# Mutating a minibinder against a bacterial PhnB-like protein

The target was a bacterial PhnB-like domain-containing protein.

Target sequence: MYSDPGLLTVDVEILGTRFILLRGGPQFRFSEAVSFQVATDDQAETDRIWHALVDAGGEESMCGWCKDRYGLSWQITPKRLIEFTTAGGETAAKAFAAMMTMRKIDIAALEQAVVA

Starting binder sequence: GKSRKKIFAYHHSAYYLEAPRKYQSGELSLEEARARFSRMFRLQRKQLEAAEAAEEEGEEEEGVYYYIVPPENPGASEIADLLNQ

Structure prediction before any mutation:
Amino acid sequence: MYSDPGLLTVDVEILGTRFILLRGGPQFRFSEAVSFQVATDDQAETDRIWHALVDAGGEESMCGWCKDRYGLSWQITPKRLIEFTTAGGETAAKAFAAMMTMRKIDIAALEQAVVA
Amino acid sequence: GKSRKKIFAYHHSAYYLEAPRKYQSGELSLEEARARFSRMFRLQRKQLEAAEAAEEEGEEEEGVYYYIVPPENPGASEIADLLNQ
């Protein structure tokens, strides 16, 4: 199946999205200037994706950001977070304040924060 | 949601990622940090809404993203396997 380990590119699908994986030279490194954002449906999906990135040699950061083992930045963003932070008024302010205390996003904590 | 599109690429400066770090250090107030993120979250909401609309029309927006794999690593297929579980 895999015909040549020297291939420059490989086509894969990640979470239903097509990627072309390019074997880069050692002189290029990822920076935090660019990240992929993943929109998740619930806490179980959020936890699964977060830990798949962080626990496999990655690194967690703040507000839903993390890095994978290659140093690429990812933002793991439950749709509920986007809903709260774009709702305006006190709801958005409270959701944002709660998010600023998090690494992996905790949807239940957001829901509690916006009603407090 | 209704949309199956999960991954969105963002070409944004360290400006957004610095905001939580600077808030924790006291360099930014909560209001200043929030102002930086407000445009980002509005964009993310619009992208989700557009993806849902495209799916309802039976036409999903499909992009091809490039992911540079460092030469000392056999490839990102392992990451794809982990994320697709």

All structures and binding effects described here were predicted by a model, so experiments might show something different.

1. Mutating the binder's isoleucine 68 to histidine left computed binding about level with the starting design, which remained the baseline. In the binder's second strand, isoleucine had rested against target Leu22. Histidine instead met target Gly24, Phe28 and Phe30 and hydrogen-bonded to the Gly25 backbone, while binder Tyr67 lost touch with target Phe30. The gains and losses may have cancelled.

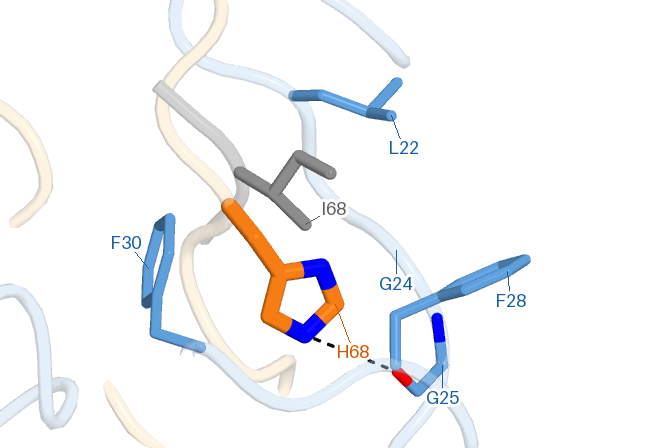
Binder isoleucine 68 (gray) to histidine (orange), with target Leu22, Gly24, Gly25, Phe28 and Phe30 in blue. Here and below, any dashes link polar atoms that lie close in one sampled model; the text follows the consensus of the predictions, so the two can differ.

2. Changing arginine 34 to asparagine, in the binder's second helix, made little difference to the ranking. Arginine had lain against target Ala93 and Phe96, whereas the shorter asparagine reached only Phe96. Neither length nor positive charge seemed important here, and the baseline was retained.

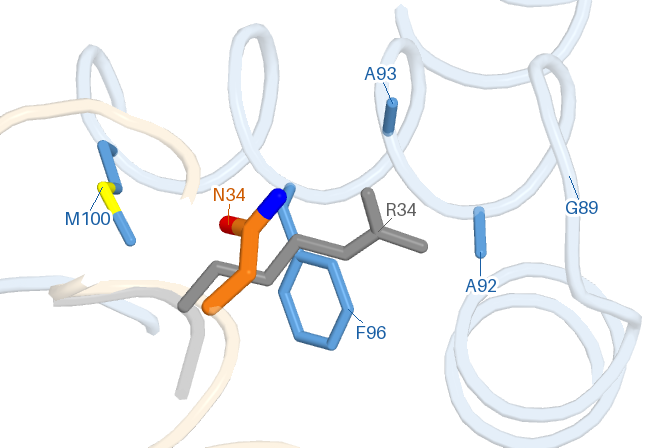
Binder arginine 34 to asparagine, with target Ala92, Ala93 and Phe96.

3. A mutant combining isoleucine 7 to tyrosine, tyrosine 23 to leucine and leucine 30 to phenylalanine ranked alongside the baseline and was not kept. In the binder's first strand, position 7 exchanged a largely hydrophobic target patch, including Ile14, Phe19, Phe36 and Trp74, for target Gln37. In the binder's helices, Leu23 only grazed target Met100, while the new phenylalanine extended from target Ala97 to Ala93 and Phe96, possibly offsetting the losses.

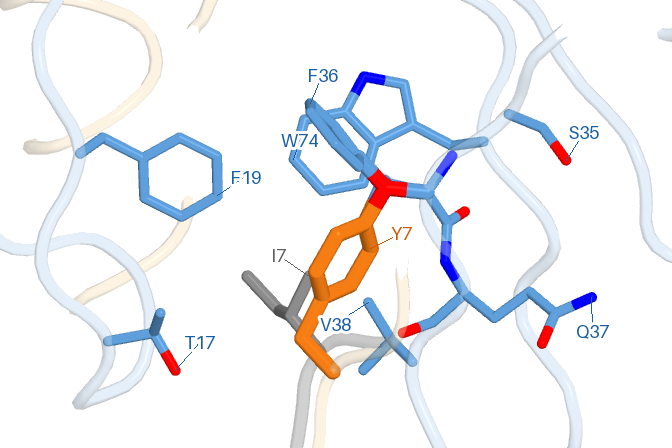
Binder isoleucine 7 to tyrosine, with target Phe19, Phe36, Gln37 and Trp74.

4. With arginine 34 to glutamine, the modelled interaction was essentially unchanged, and so the baseline stayed. Glutamine preserved the contacts with target Ala93 and Phe96, suggesting that this nonpolar surface had little use for the arginine's charge.

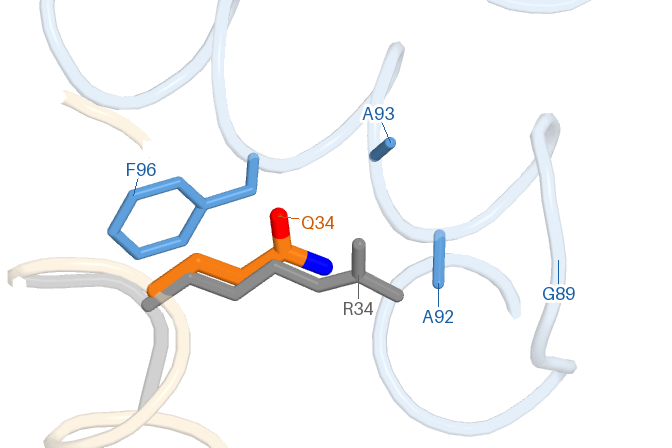
Binder arginine 34 to glutamine, with target Gly89, Ala92, Ala93 and Phe96.

5. Together, lysine 6 to glycine, isoleucine 7 to tyrosine and leucine 83 to isoleucine sent computed binding down and were discarded. Binder Lys6 had formed salt bridges with target Asp41 and Glu45, which glycine could not make. Binder Phe8 and Tyr10 lost backbone hydrogen bonds to target Gln37 and Ser35, and the new tyrosine paired with Gln37 instead, as though the strand had slipped. In the binder's third helix, Ile83 traded target Trp74 for Leu15. The separate effects were not resolved.

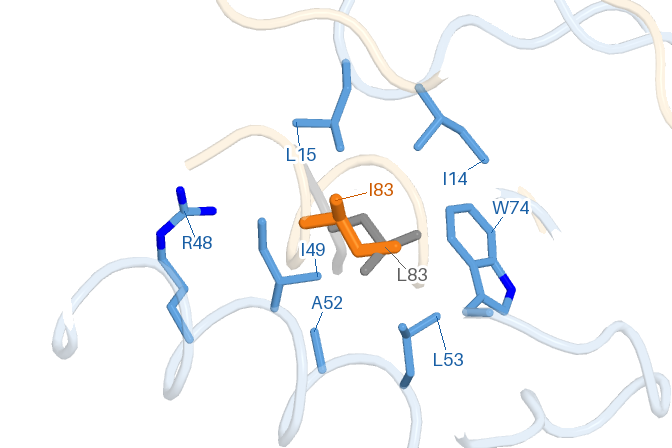
Binder leucine 83 to isoleucine, with target Ile14, Leu15, Ile49, Leu53 and Trp74.

6. Combining arginine 34 to glutamine, tyrosine 66 to asparagine and asparagine 73 to aspartate produced no clear change in rank, and the baseline stood. Binder Gln34 still met target Ala93 and Phe96. Position 66 lost most of its contact with target Ile20, and position 73 drew away from target Tyr70. Binder Ala76 picked up contacts with that tyrosine, which may have compensated.

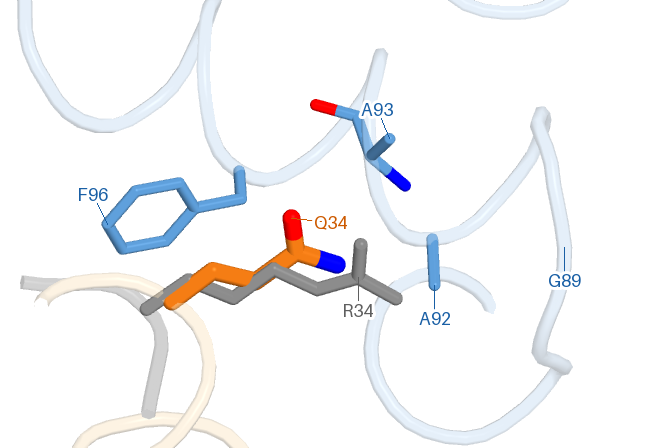
Binder arginine 34 to glutamine in the triple mutant, with target Ala93 and Phe96.

7. Mutating proline 71 to alanine made the modelled interaction stronger, and this mutant became the baseline. In the loop after the binder's second strand, proline had leaned on target Gly25 and Pro26. Alanine formed a backbone hydrogen bond with Gly25 and touched target Tyr70, while binder Pro70 reached target Phe30. Unlike proline, alanine has a backbone NH and no constraining ring, which probably let the loop fit the target more closely.

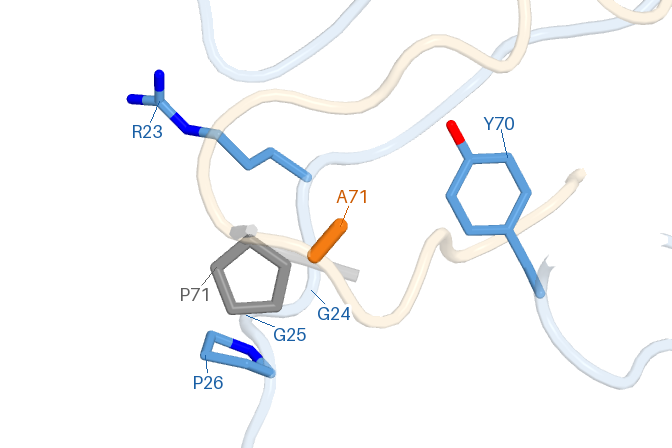
Binder proline 71 to alanine, with target Gly25, Pro26 and Tyr70.

8. Arginine 45 to leucine, in the binder's second helix, left computed binding steady and was not adopted. Both side chains lay against target Ile82 and Thr86, but leucine gave up the hydrogen bonds to Thr86. Those bonds may have added little, as often happens when water competes for the same groups.

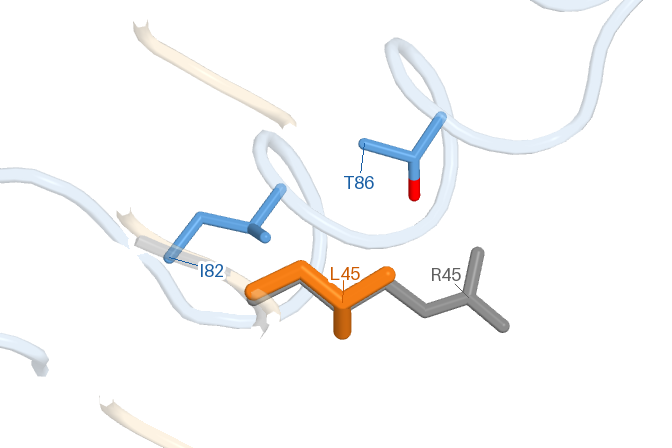
Binder arginine 45 to leucine, with target Ile82 and Thr86.

9. The mutant carrying lysine 6 to valine, phenylalanine 8 to leucine and leucine 83 to methionine ranked worse and was dropped. Binder Lys5 took over the bonds to target Ala39, Asp41 and Glu45, and binder Val6 replaced Ile7 against target Leu15 and Thr17. Position 8 touched target Phe36 but no longer paired with Gln37. Binder Met83 kept leucine's partners. The pattern again suggested a shifted first strand, although no mutation was tested alone.

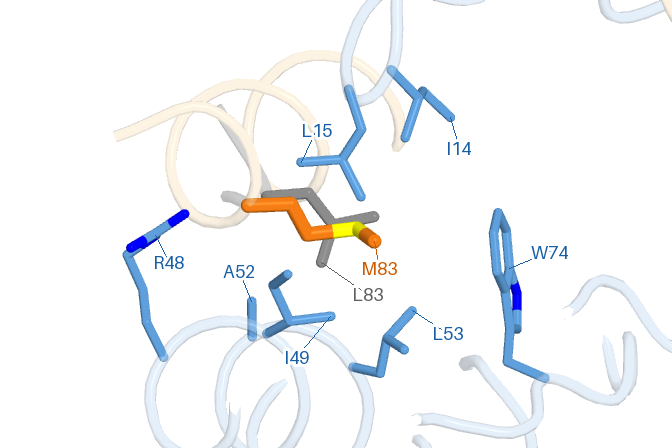
Binder leucine 83 to methionine, with target Ile14, Arg48, Ile49 and Leu53.

10. With phenylalanine 41 to tryptophan, leucine 48 to glutamine and glutamate 78 to lysine, computed binding went down, leaving the baseline in place. The larger ring at position 41 gained target Trp65, Thr77 and Phe96 but lost Ile82. Binder Gln48 gave up leucine's contacts with target Ala39, Lys79 and Ile82, and reversing the charge at position 78 removed a salt bridge to target Arg69. Any of these changes could have contributed.

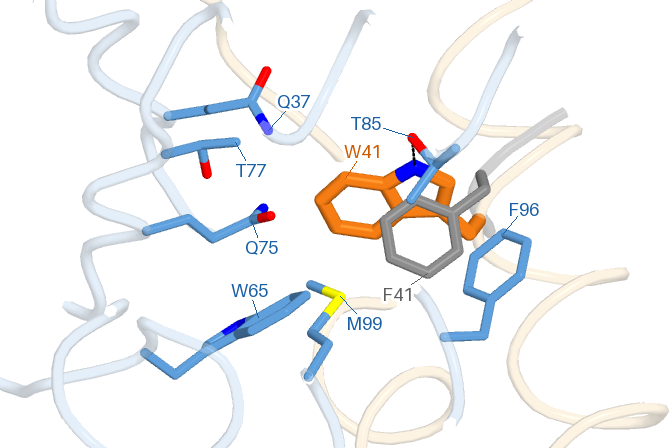
Binder phenylalanine 41 to tryptophan, with the old binder overlaid on the new pose beside target Trp65, Thr85, Phe96 and Met99.

11. Introducing glutamine 44 to phenylalanine, leucine 48 to phenylalanine and tyrosine 65 to phenylalanine weakened the modelled interaction, and none was kept. Position 44 gained nonpolar contacts but lost its hydrogen bond to target Gln75. Position 48 lost target Ala39, while position 65 retained its contacts. The missing polar bond or crowding by neighboring rings on the second helix might have been responsible.

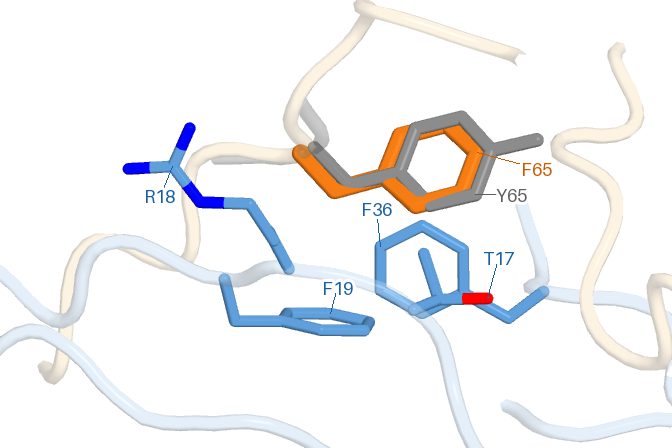
Binder tyrosine 65 to phenylalanine, with target Thr17, Arg18, Phe19 and Phe36.

12. Arginine 34 to glutamine, now made on the baseline containing Ala71, again ranked about the same and was set aside. The contacts with target Ala93 and Phe96 persisted, as they had in the starting background.

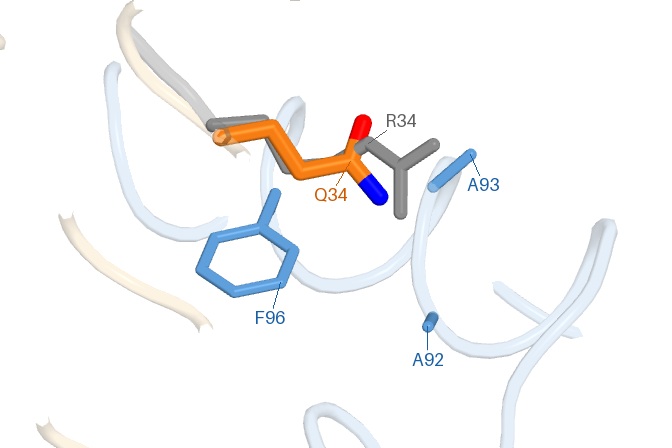
Binder arginine 34 to glutamine, with target Ala92, Ala93 and Phe96.

13. The combination of isoleucine 7 to methionine, phenylalanine 41 to isoleucine and isoleucine 68 to glutamate lowered computed binding and was rejected. Binder Met7 no longer reached target Ile14 or Leu15. Position 41 lost target Leu81, Ile82 and Met99 while gaining Phe96, and position 68 kept target Leu22 and added Gly24. The backbone bond from binder Ala71 to target Gly25 also disappeared, so the cost may have been spread over several sites.

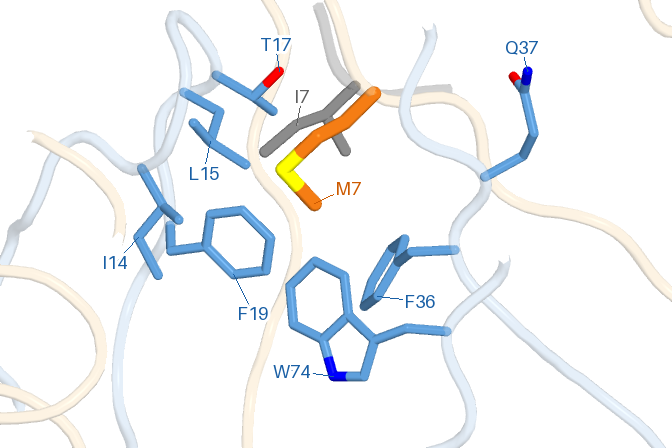
Binder isoleucine 7 to methionine, with target Ile14, Leu15, Phe19, Phe36 and Trp74.

14. With arginine 34 to glutamine, glutamine 47 to asparagine and alanine 76 to leucine, computed binding went up, and all three entered the baseline. Position 34 kept its partners, and position 47 had no consistent target contact before or after. In the loop preceding the binder's third helix, Ala76 had touched target Tyr70; leucine instead reached target Leu8, Thr9, Val10, Leu21 and Leu22. Binder Pro74 and Glu78 now engaged target Tyr70. Covering that largely hydrophobic strand surface was a plausible explanation, but the leucine's contribution was never isolated.

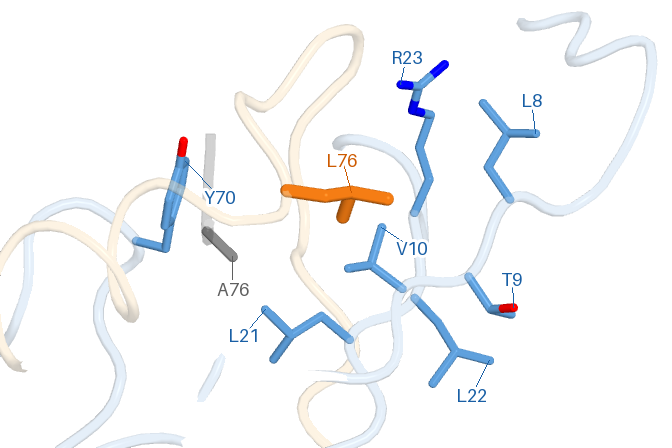
Binder alanine 76 to leucine, with target Leu8, Thr9, Val10, Leu21 and Leu22.

15. Asparagine 73 to aspartate ranked worse than the new baseline and was discarded. Asparagine had made no lasting target contact. Aspartate hydrogen-bonded to target Tyr70, but binder Ala71 lost target Gly25 and Tyr70, and binder Pro70 lost target Phe30. The new bond apparently came at the expense of the loop's fit. That would also explain why mutant 6 tolerated aspartate, since it predated those Pro70 and Ala71 contacts.

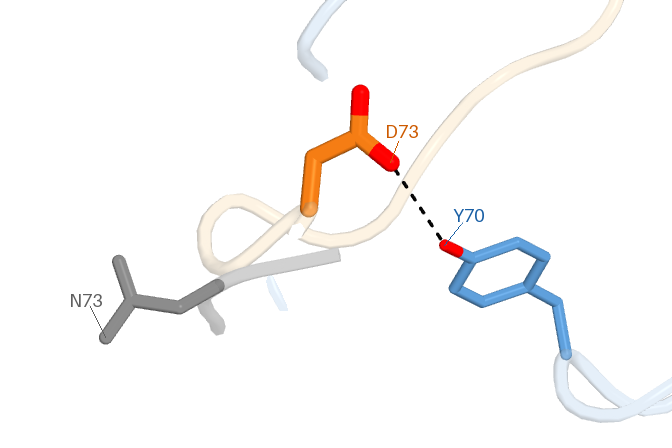
Binder asparagine 73 to aspartate, with the old binder overlaid on the new pose beside target Tyr70.

16. Changing proline 20 to leucine, in the binder's first helix, had no appreciable effect on the modelled interaction, so proline stayed. Either residue sat against target Met62, Cys63 and Met100, consistent with a sulfur-rich patch that accepted different nonpolar shapes.

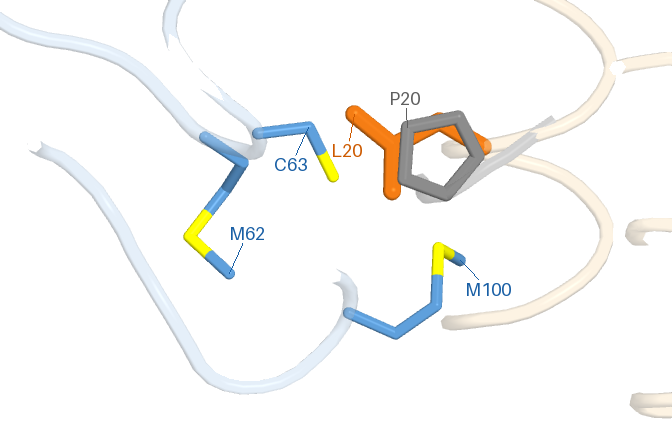
Binder proline 20 to leucine, with target Met62, Cys63 and Met100.

17. After the mutation of proline 70 to aspartate, the modelled interaction got weaker, and the baseline was kept. Proline had nestled against target Phe28 and Phe30, whereas aspartate only brushed target Gly25 and Pro26. Binder Ala71 also lost its backbone bond to target Gly25. A carboxylate probably suited the aromatic surface poorly, and removing the ring may have loosened the loop.

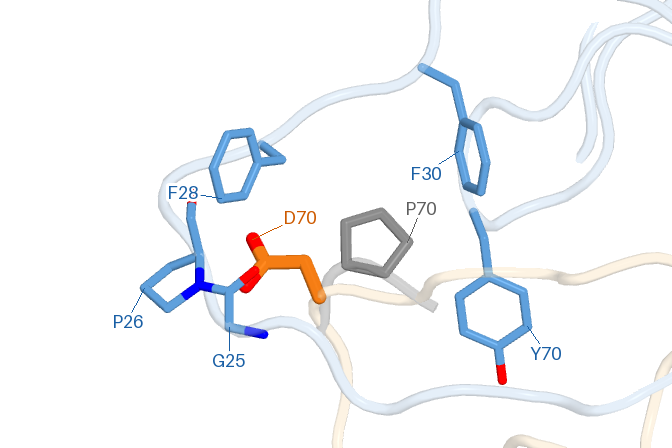
Binder proline 70 to aspartate, with target Gly25, Pro26, Phe28 and Phe30.

18. Phenylalanine 37 to aspartate, in the binder's second helix, left computed binding roughly where it was and was not carried forward. The ring had contacted target Cys63, Trp65, Phe96 and Met99, and aspartate retained only Phe96. Placing a charge on such a hydrophobic surface would usually be costly, and the contacts did not explain the tolerance.

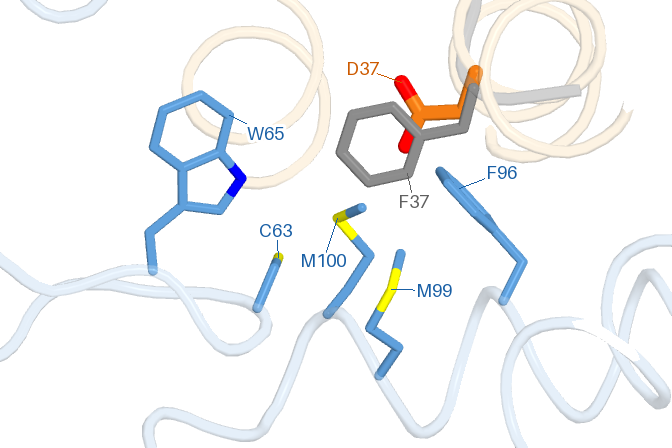
Binder phenylalanine 37 to aspartate, with target Cys63, Trp65, Phe96 and Met99.

19. A mutant with tyrosine 10 to leucine, leucine 17 to asparagine and proline 20 to methionine ranked on a par with the baseline and did not replace it. Binder Leu10 moved its side-chain contact from target Gln37 to Ser35 but preserved the backbone pairing. Position 17 largely withdrew from target Glu32 and Trp65, while position 20 kept its partners. The intact strand pairing may have mattered more than these side chains.

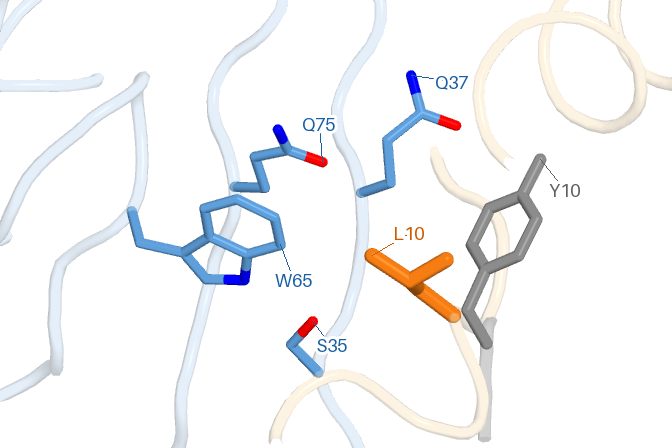
Binder tyrosine 10 to leucine, with target Ser35, Gln37, Trp65 and Gln75.

The best design was mutant 14, which ranked far better than the start and had a confidently predicted interface. It carried proline 71 to alanine, arginine 34 to glutamine, glutamine 47 to asparagine and alanine 76 to leucine.

Final binder sequence: GKSRKKIFAYHHSAYYLEAPRKYQSGELSLEEAQARFSRMFRLQRKNLEAAEAAEEEGEEEEGVYYYIVPAENPGLSEIADLLNQ

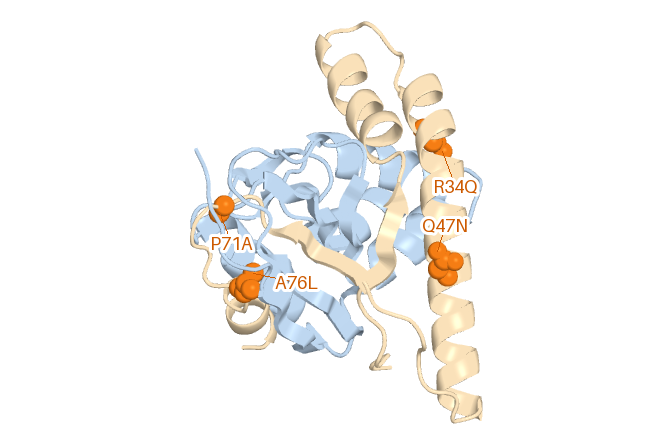
The final complex, with the target in pale blue, the binder in pale orange and side chains that differ from the start as orange spheres.

Against this target, the predictions favored a binder anchored by strand pairing. Binder positions 6, 8 and 10 made backbone bonds to target Ala39, Gln37 and Ser35, and positions 65, 67 and 69 paired along target Arg18 to Gly24. The clearest preferences lay in the following binder loop: proline at 70 against target Phe28 and Phe30, alanine at 71 bonding to target Gly25, and neutral asparagine at 73. The favored design also placed a larger hydrophobic residue, leucine, at 76 against target Val10, Leu21 and their neighbors.

Combined mutants gave less direct support for keeping lysine at binder position 6 near target Asp41 and Glu45, glutamate at 78 near target Arg69, glutamine at 44 near target Gln75, and the hydrophobic binder residues Phe41, Leu48 and Leu83. Binder positions 20, 34, 37, 45 and 68 tolerated the single mutations tried without a predicted gain. The predictions favored avoiding aspartate at 70 or 73 in the improved loop, along with combinations that shifted the first strand or broke the backbone bond to target Gly25, even when they added contacts elsewhere.